The target is a DUF2937 family protein from Rhodobacterales, or possibly one domain of it.

Target sequence: MLIRSLAMAMGLTGAVSFAQYPEYAQQYVQRLGGAVDELAGIAILFDGAASAAGVTRAEALAELQGSAFLDQHGRDMAQTLARYDALKADLAVLQGGTARRLALLPTRMDTDIAARTWAAFQPAVPVTPTGLGFAGGGFVAGWGLFSLLTLPFRRRRHA

Starting binder: DKEILKFLIEIDKIYQKAIEEVEEYMEENEGNDDEYVRLTFRFLLSALKFGKDMIEKMIKNLQ

A model of the two together, with the target as the first chain:
Amino acid sequence: MLIRSLAMAMGLTGAVSFAQYPEYAQQYVQRLGGAVDELAGIAILFDGAASAAGVTRAEALAELQGSAFLDQHGRDMAQTLARYDALKADLAVLQGGTARRLALLPTRMDTDIAARTWAAFQPAVPVTPTGLGFAGGGFVAGWGLFSLLTLPFRRRRHA
Amino acid sequence: DKEILKFLIEIDKIYQKAIEEVEEYMEENEGNDDEYVRLTFRFLLSALKFGKDMIEKMIKNLQ
Repeated sequence: MLIRSLAMAMGLTGAVSFAQYPEYAQQYVQRLGGAVDELAGIAILFDGAASAAGVTRAEALAELQGSAFLDQHGRDMAQTLARYDALKADLAVLQGGTARRLALLPTRMDTDIAARTWAAFQPAVPVTPTGLGFAGGGFVAGWGLFSLLTLPFRRRRHA
Repeated sequence: DKEILKFLIEIDKIYQKAIEEVEEYMEENEGNDDEYVRLTFRFLLSALKFGKDMIEKMIKNLQ
């Protein structure tokens, strides 16, 4: 068994895996921006109609009732506007810079967008200092994990 | 570019060799290793295949 060859391959696995986080985060933010853009049209029209009627968004939503259809439409609209506000706030935070994006994505991640980003994810070769830094850290982690997992084998071998 | 593609192809060869060596070891030692050794090599094989899949996707993106 070529231990050094396996350690190298495990280091490369760590490097490749860790280096993808900045790229995944970038692709996530691109999808988030698209989702915000899609919802913005709905929110602008609704808030514009509320403003023209001299009411708040909350007051306009409260007027959507009186039948099974209107009650459901009111709940759906409220949910849509709340989603728009939440995603817009998340987008503003995650666009504040690469360090902010990488640090805050795990706490700001929307499940649906994350799943769709993962399903469409196209791994990339890292070319930024941040990506190369994650690759370096990943290589050390992968090599180290291999060494730790195989340590009992080495101790069992008589020197 | 073509230089990056050549680099990725060389890495793919490293993965292929490592996977083959692990698979050969596991076949030669079926039922002879203790549970820890067997589970460790199953984990290593899975991790290597994951890494190779990532490399192959990177190669596909450059073509």

The binder has 63 residues and forms two helices. Its first helix lies along the target's N-terminal helix, with Y15 hydrogen bonding to target T13. Its second helix runs from the target's C-terminal helix, around L145 to F153, across target M10 and V16, to the target loop at P123 to V125. Most contacts are hydrophobic.

All structures and binding effects described here are computed predictions, not measurements. Each round modifies the baseline, meaning the best design so far, and is compared with it.

## Round 1: Y36D

The predicted affinity for Y36D shows a steep decline from the baseline. Binder Y36, early in the second helix, packs against target P152 and F153 and hydrogen bonds to the backbone of target L149. The variant has no reliable placement on the target. Aspartate is short and charged, so it probably can neither cover this nonpolar patch nor reach the backbone.

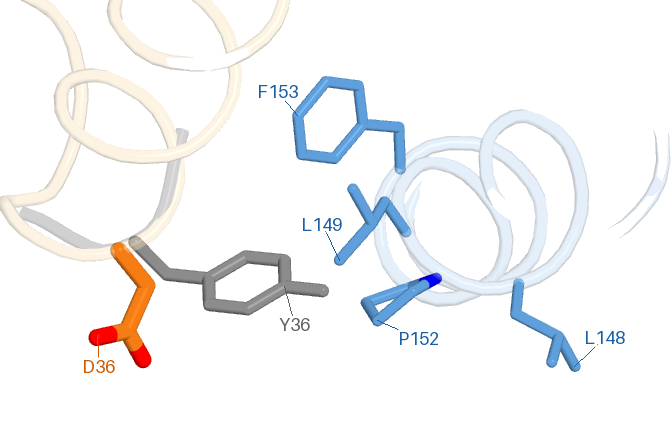
Y36D laid onto the baseline pose near target L149, P152 and F153, with the old side chain gray, the new one orange and target residues blue. Dashes in these pictures mark polar contacts in a single prediction; a bond that most other predictions lack is treated as absent in the text.

## Round 2: E21S and F43L

The variant with E21S and F43L is predicted to be a much worse binder than the baseline. Binder E21 rests against target L2, and binder F43 against target L145 and L149. Both replacements are smaller, and the complex no longer settles into a dependable arrangement. Lost packing is a plausible cause, though either site could be responsible.

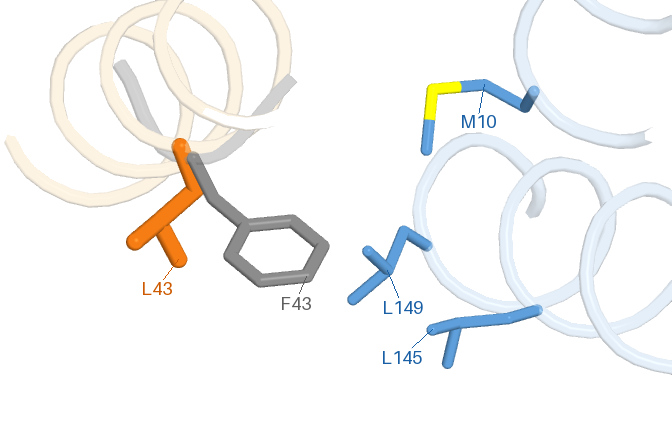
F43L with target M10, L145 and L149.

## Round 3: V22A, Y25V and F50P

Introduced together, V22A, Y25V and F50P compromise the predicted affinity. Binder V22 packs on target L6, while binder Y25 only grazes target M1 and binder F50 only grazes target T13 and S17. The new binding geometry is uncertain. Alanine offers less surface, and proline tends to disrupt the middle of a helix, but these effects cannot be separated.

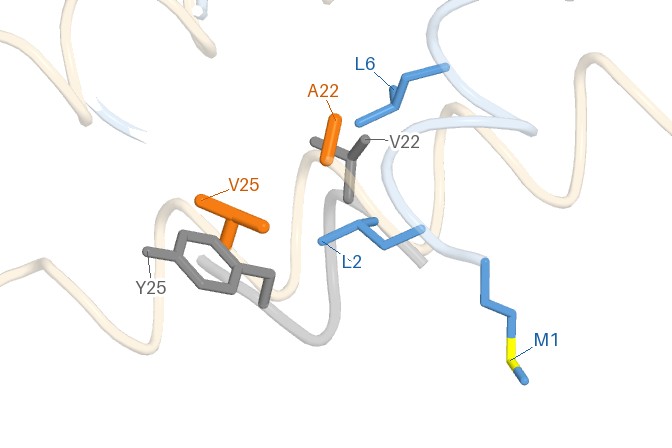
V22A and Y25V with target M1, L2 and L6.

## Round 4: A47I

With A47I installed, the design is expected to be an inferior binder. Binder A47, midway along the second helix, sits against target M10. The isoleucine variant yields no trustworthy pose. An alanine already in contact may leave little spare room, so a branched side chain could push the helices apart despite being hydrophobic.

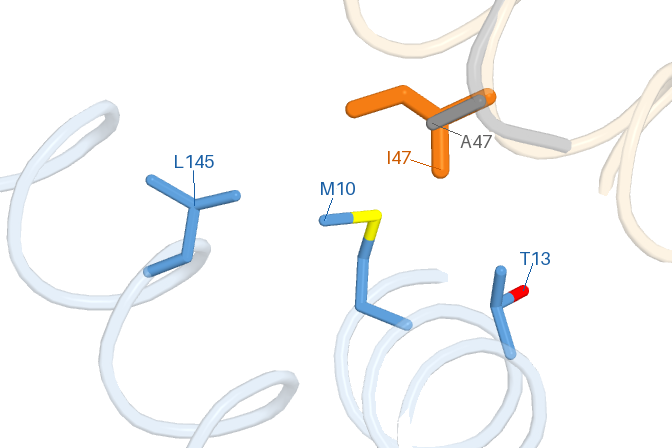
A47I with target M10, T13 and L145.

## Round 5: L8I and E21T

Modelled with the target, the variant carrying L8I and E21T appears to be a weaker binder. In the baseline, binder L8 meets target V125 and binder E21 meets target L2; the variant's position is unresolved. Both new residues branch close to the backbone, which changes their reach and generally suits a helix less well.

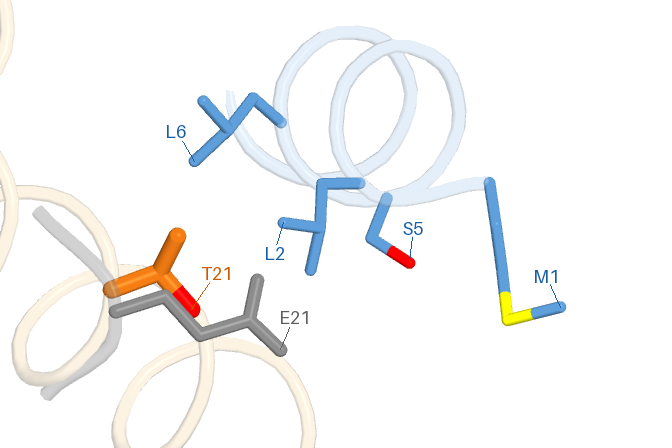
E21T with target M1, L2, S5 and L6.

## Round 6: L8F and F50L

For L8F with F50L, computed affinity falls far below the baseline. One change puts a ring where binder L8 packs on target V125, and the other removes the binder ring that brushes target T13 and S17. No convincing complex emerges. Both sites remain hydrophobic, which suggests that shape matters at one or both.

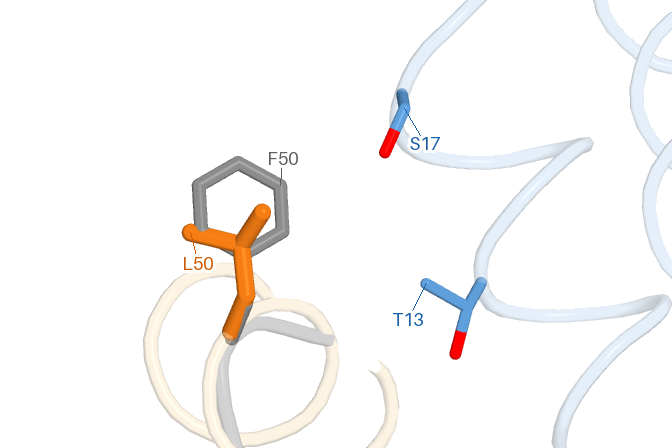
F50L laid onto the baseline pose near target T13 and S17.

## Round 7: E21W

The E21W variant is predicted to bind worse than the baseline. Binder E21 packs against target L2, presumably through the nonpolar stem of its side chain, and the tryptophan variant cannot be placed with confidence. A neighboring leucine evidently does not guarantee a hydrophobic pocket. This position may prefer a flexible residue whose tip stays in water.

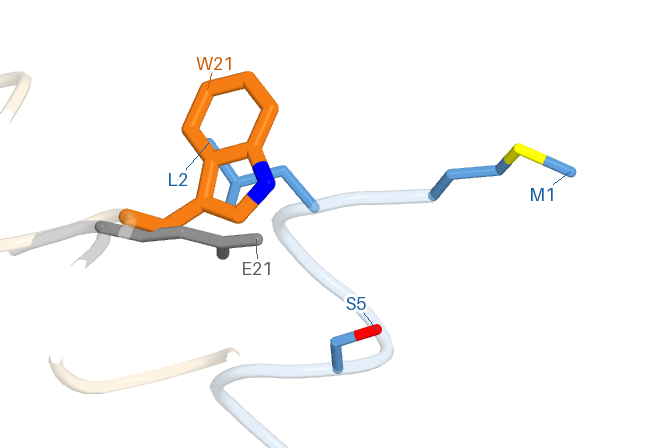
E21W with target M1, L2 and S5.

## Round 8: I11M and Y36L

Adding I11M and Y36L severely compromises the expected affinity. Binder I11 lies against target L12, and binder Y36 holds the patch at target L149, P152 and F153. The variant lacks a well-defined binding mode. Leucine is nonpolar but has neither tyrosine's flat ring nor its hydroxyl, a possible explanation, although I11M may also contribute.

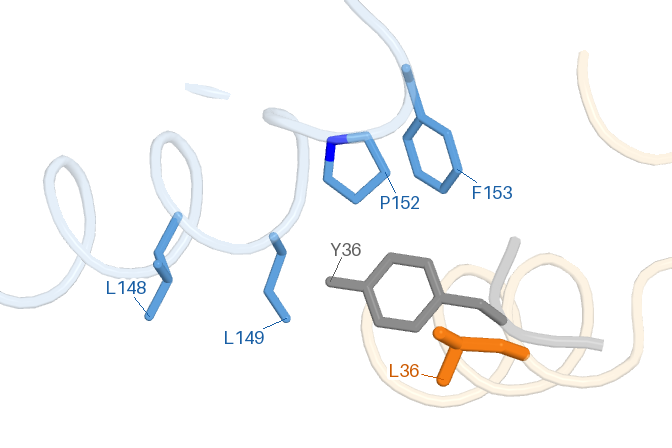
Y36L with target L148, L149, P152 and F153.

## Round 9: V22L and I55V

With V22L and I55V installed, the design is predicted to be a far superior binder. Binder L22 packs on target L6 as valine did, and binder V55 skims target V16 as isoleucine did. Target L2 now lies against binder Y25 instead of E21.

Leucine reaches farther than valine and favors a helix more, which may improve the fit. Still, the contacts shift too little to explain so large a gain, and neither change is tested alone. Both enter the baseline.

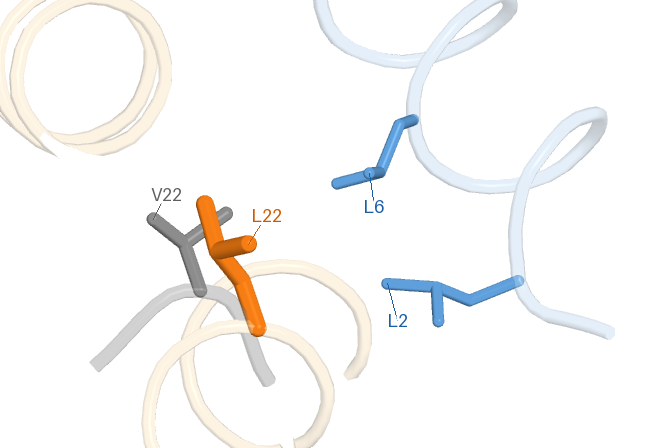
V22L with target L2 and L6.

## Round 10: V37I, T40A and L48R

In the model, the variant with V37I, T40A and L48R seems a much weaker binder. All three sites are on the binder's second helix: V37 contacts target F153, T40 contacts target L149 and F153, and L48 contacts target A9 and M10. No credible pose remains. Placing arginine's charge against a nonpolar surface is a likely cost, though the other changes may share the blame.

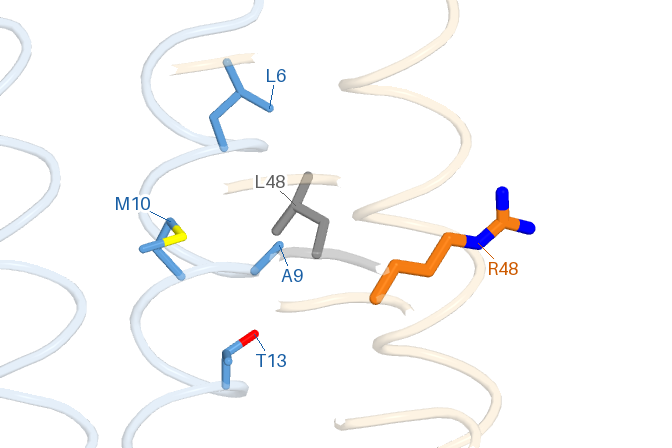
L48R laid onto the baseline pose near target L6, A9, M10 and T13.

## Round 11: D1S, Y25D and F41E

Predicted affinity with D1S, Y25D and F41E improves on the baseline. Binder residue 1 makes no lasting target contact before or after. Binder D25 and E41 keep their predecessors' packing, on target L2 and F153 respectively, and each adds a salt bridge to target R157. Binder Y36 and V37 gain contact with target R156, while binder N61 loses its hydrogen bond to the target P123 backbone.

The target's tail is rich in arginine, so acidic residues nearby plausibly help, though no single change can be credited. All three carry forward.

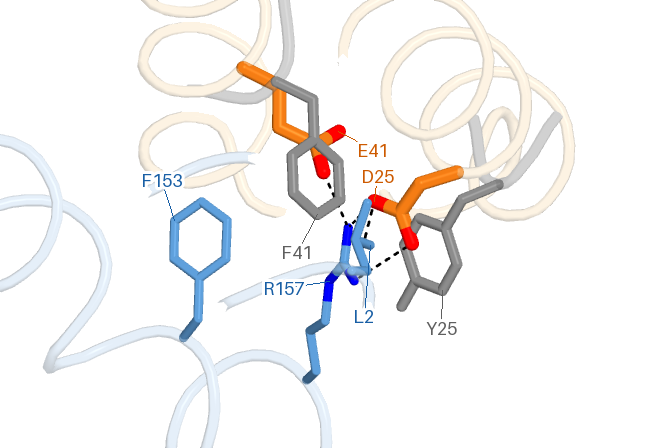
Y25D and F41E with target L2, F153 and R157.

## Round 12: A18L, E21Q and T40W

The variant with A18L, E21Q and T40W is computed to bind far worse than the baseline. Binder A18 lightly contacts target S5, L6 and A9. Binder E21, in this baseline, packs on target L2 and hydrogen bonds to target S5, and binder T40 sits against target L149 and F153. The variant's placement is unreliable, perhaps because enlarging two small interface residues causes crowding.

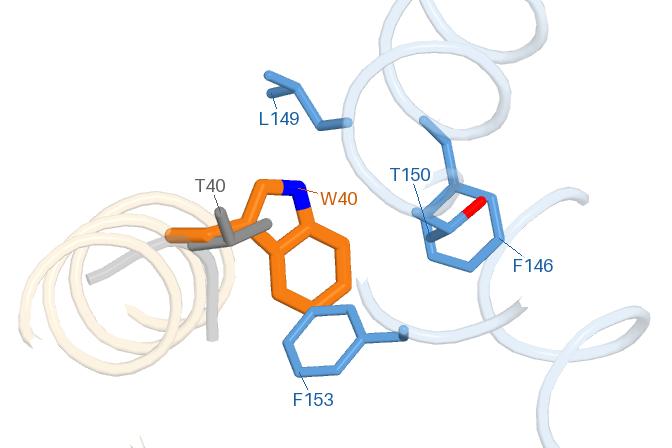
T40W with target F146, L149, T150 and F153.

## Round 13: L8E, E21H and Y36R

Introducing L8E, E21H and Y36R sharply lowers the predicted affinity. Binder E8 still packs on target V125, but binder H21 loses the contact with target L2 and the hydrogen bond to target S5. Binder R36 retains only a glancing contact with target F153, giving up tyrosine's hydrogen bond and packing.

Binder V37 also parts from target R156, and binder E41 from target F153. The loosening around the target's C-terminal helix probably accounts for some of the decline.

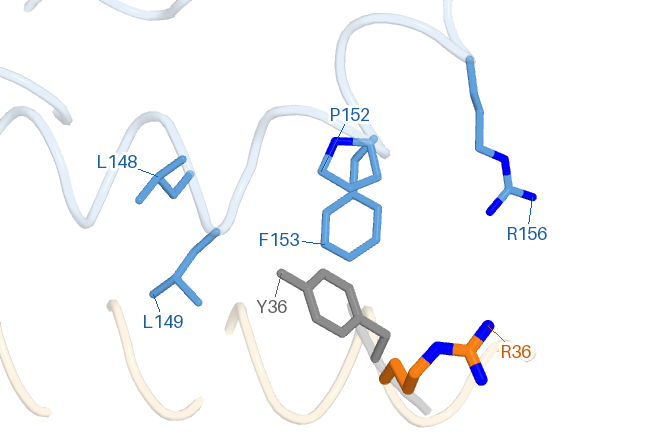
Y36R with target L149, P152, F153 and R156.

## Round 14: L8K and Y36R

With L8K and Y36R in place, the design is expected to be an inferior binder. Binder K8 has no steady partner, and binder I4 also leaves target V125. Binder R36 loses tyrosine's contacts and brings positive charge close to target R156, whose salt bridge with binder D34 disappears.

Binder I14 gains packing on target M8 and A9, and binder A18 on target L6. These gains apparently cannot offset losses at both ends of the interface.

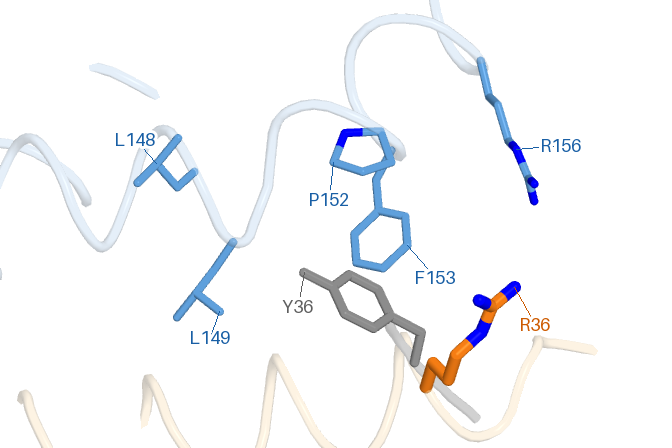
Y36R beside target R156, with target L149, P152 and F153.

## Round 15: N61D

Modelled on the target, the N61D variant seems about as strong a binder as the baseline. Binder N61, near the C-terminus, hydrogen bonds to target Q122 in this baseline, whereas D61 finds no persistent partner. Binder D34, Y36 and V37 also lose packing on target R156. These peripheral contacts appear to contribute little, and the baseline keeps N61.

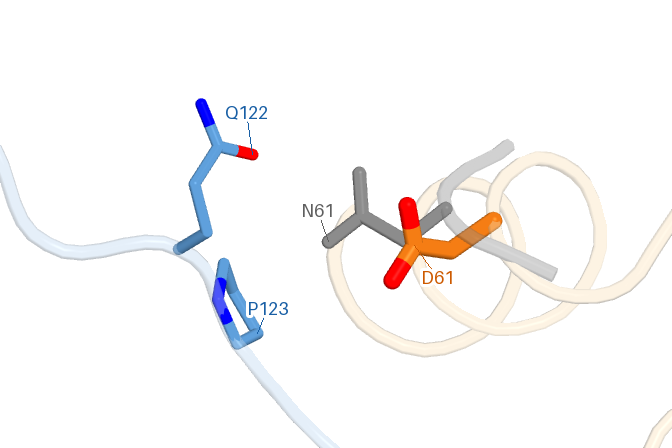
N61D with target Q122 and P123.

## Round 16: Y15H

The computed affinity for Y15H rises above the baseline. Binder Y15 packs on target A9 and L12 and hydrogen bonds to both the side chain and backbone of target T13. H15 keeps the L12 packing and the bond to the T13 side chain, while its backbone partner becomes target A9.

Binder I14 now packs on target A9, F50 on target W118 and V55 on target V16. The smaller polar ring may let the surfaces settle closer while preserving hydrogen bonding. H15 joins the baseline.

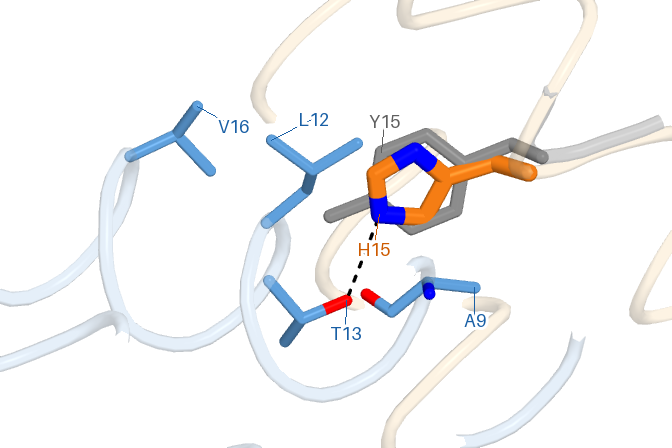
Y15H with target A9, L12, T13 and V16.

## Round 17: L8F, I11K and M58Y

The variant with L8F, I11K and M58Y is predicted to be a much poorer binder. Binder F8 and K11 still contact target V125 and L12, respectively. Binder Y58 keeps methionine's packing on target V16 and P123 to V125, packs on target Q20, and adds hydrogen bonds to Q20 and the V16 backbone.

However, binder I4 loses target V125 and binder L22 loses target L6. The larger rings may displace the binder, or lysine may pay for burying its charge. Local gains in contact need not improve the whole interface.

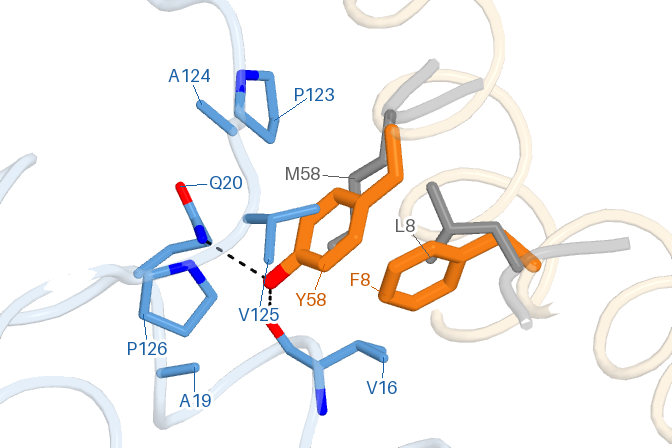
M58Y and L8F with target V16, Q20 and the P123 to P126 loop.

## Round 18: G51I

Introduced into the binder, G51I reduces the predicted affinity. Binder G51 makes only faint contact with target T13 and V16, whereas I51 packs on both and on target S17. Farther along the helix, binder M54 and M58 lose target V16, and binder K57 loses target P123. Isoleucine seems to act as a wedge where glycine allows a close approach.

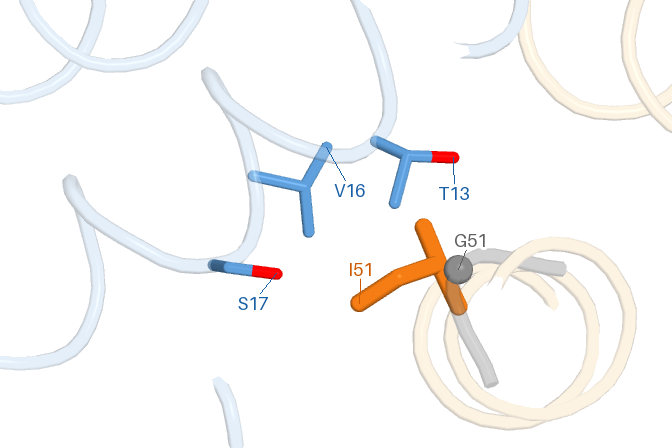
G51I with target T13, V16 and S17.

## What the target wants

The best design is the round 16 baseline, carrying D1S, Y15H, V22L, Y25D, F41E and I55V. It has a confidently modelled interface and is predicted to bind far better than the starting design.

Final binder: SKEILKFLIEIDKIHQKAIEELEEDMEENEGNDDEYVRLTERFLLSALKFGKDMVEKMIKNLQ

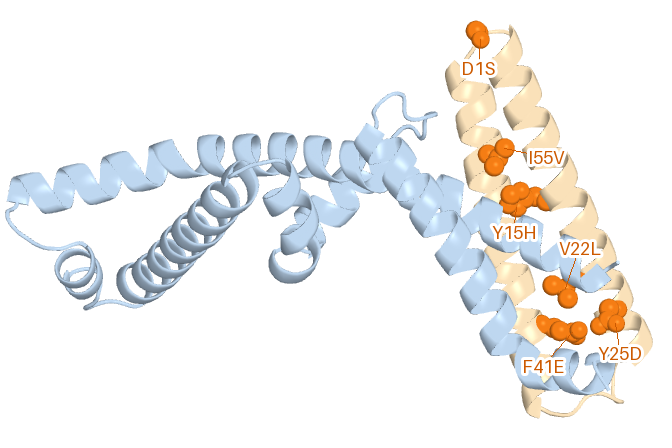
The whole final complex, with the target pale blue, the binder pale orange and side chains that differ from the start as orange spheres.

The predictions favor a largely hydrophobic binding face. Binder I11, I14, L22, L44 and L48 cover the target's N-terminal helix, and I4, L8, M54 and M58 cover target V16 and the P123 to V125 loop. Binder Y36, V37, T40 and F43 hold the target's C-terminal helix. Many of these are changed only in combination or not at all, so their individual importance is uncertain.

The clearest preferences are tyrosine at binder position 36, for its ring and backbone hydrogen bond, a compact hydrogen-bonding histidine at 15, and very small residues at 47 and 51. Glutamate remains favored at 21. Leucine at 22 with valine at 55 is supported as a pair. Acids at 25 and 41 suit the arginine-rich tail, although their salt bridges are not evident in the final model.

The predictions argue against bulk where the helices approach closely, against charge at binder positions 8, 11 and 48, and against positive charge near target R156. They also disfavor changes that add local contacts at the expense of packing elsewhere.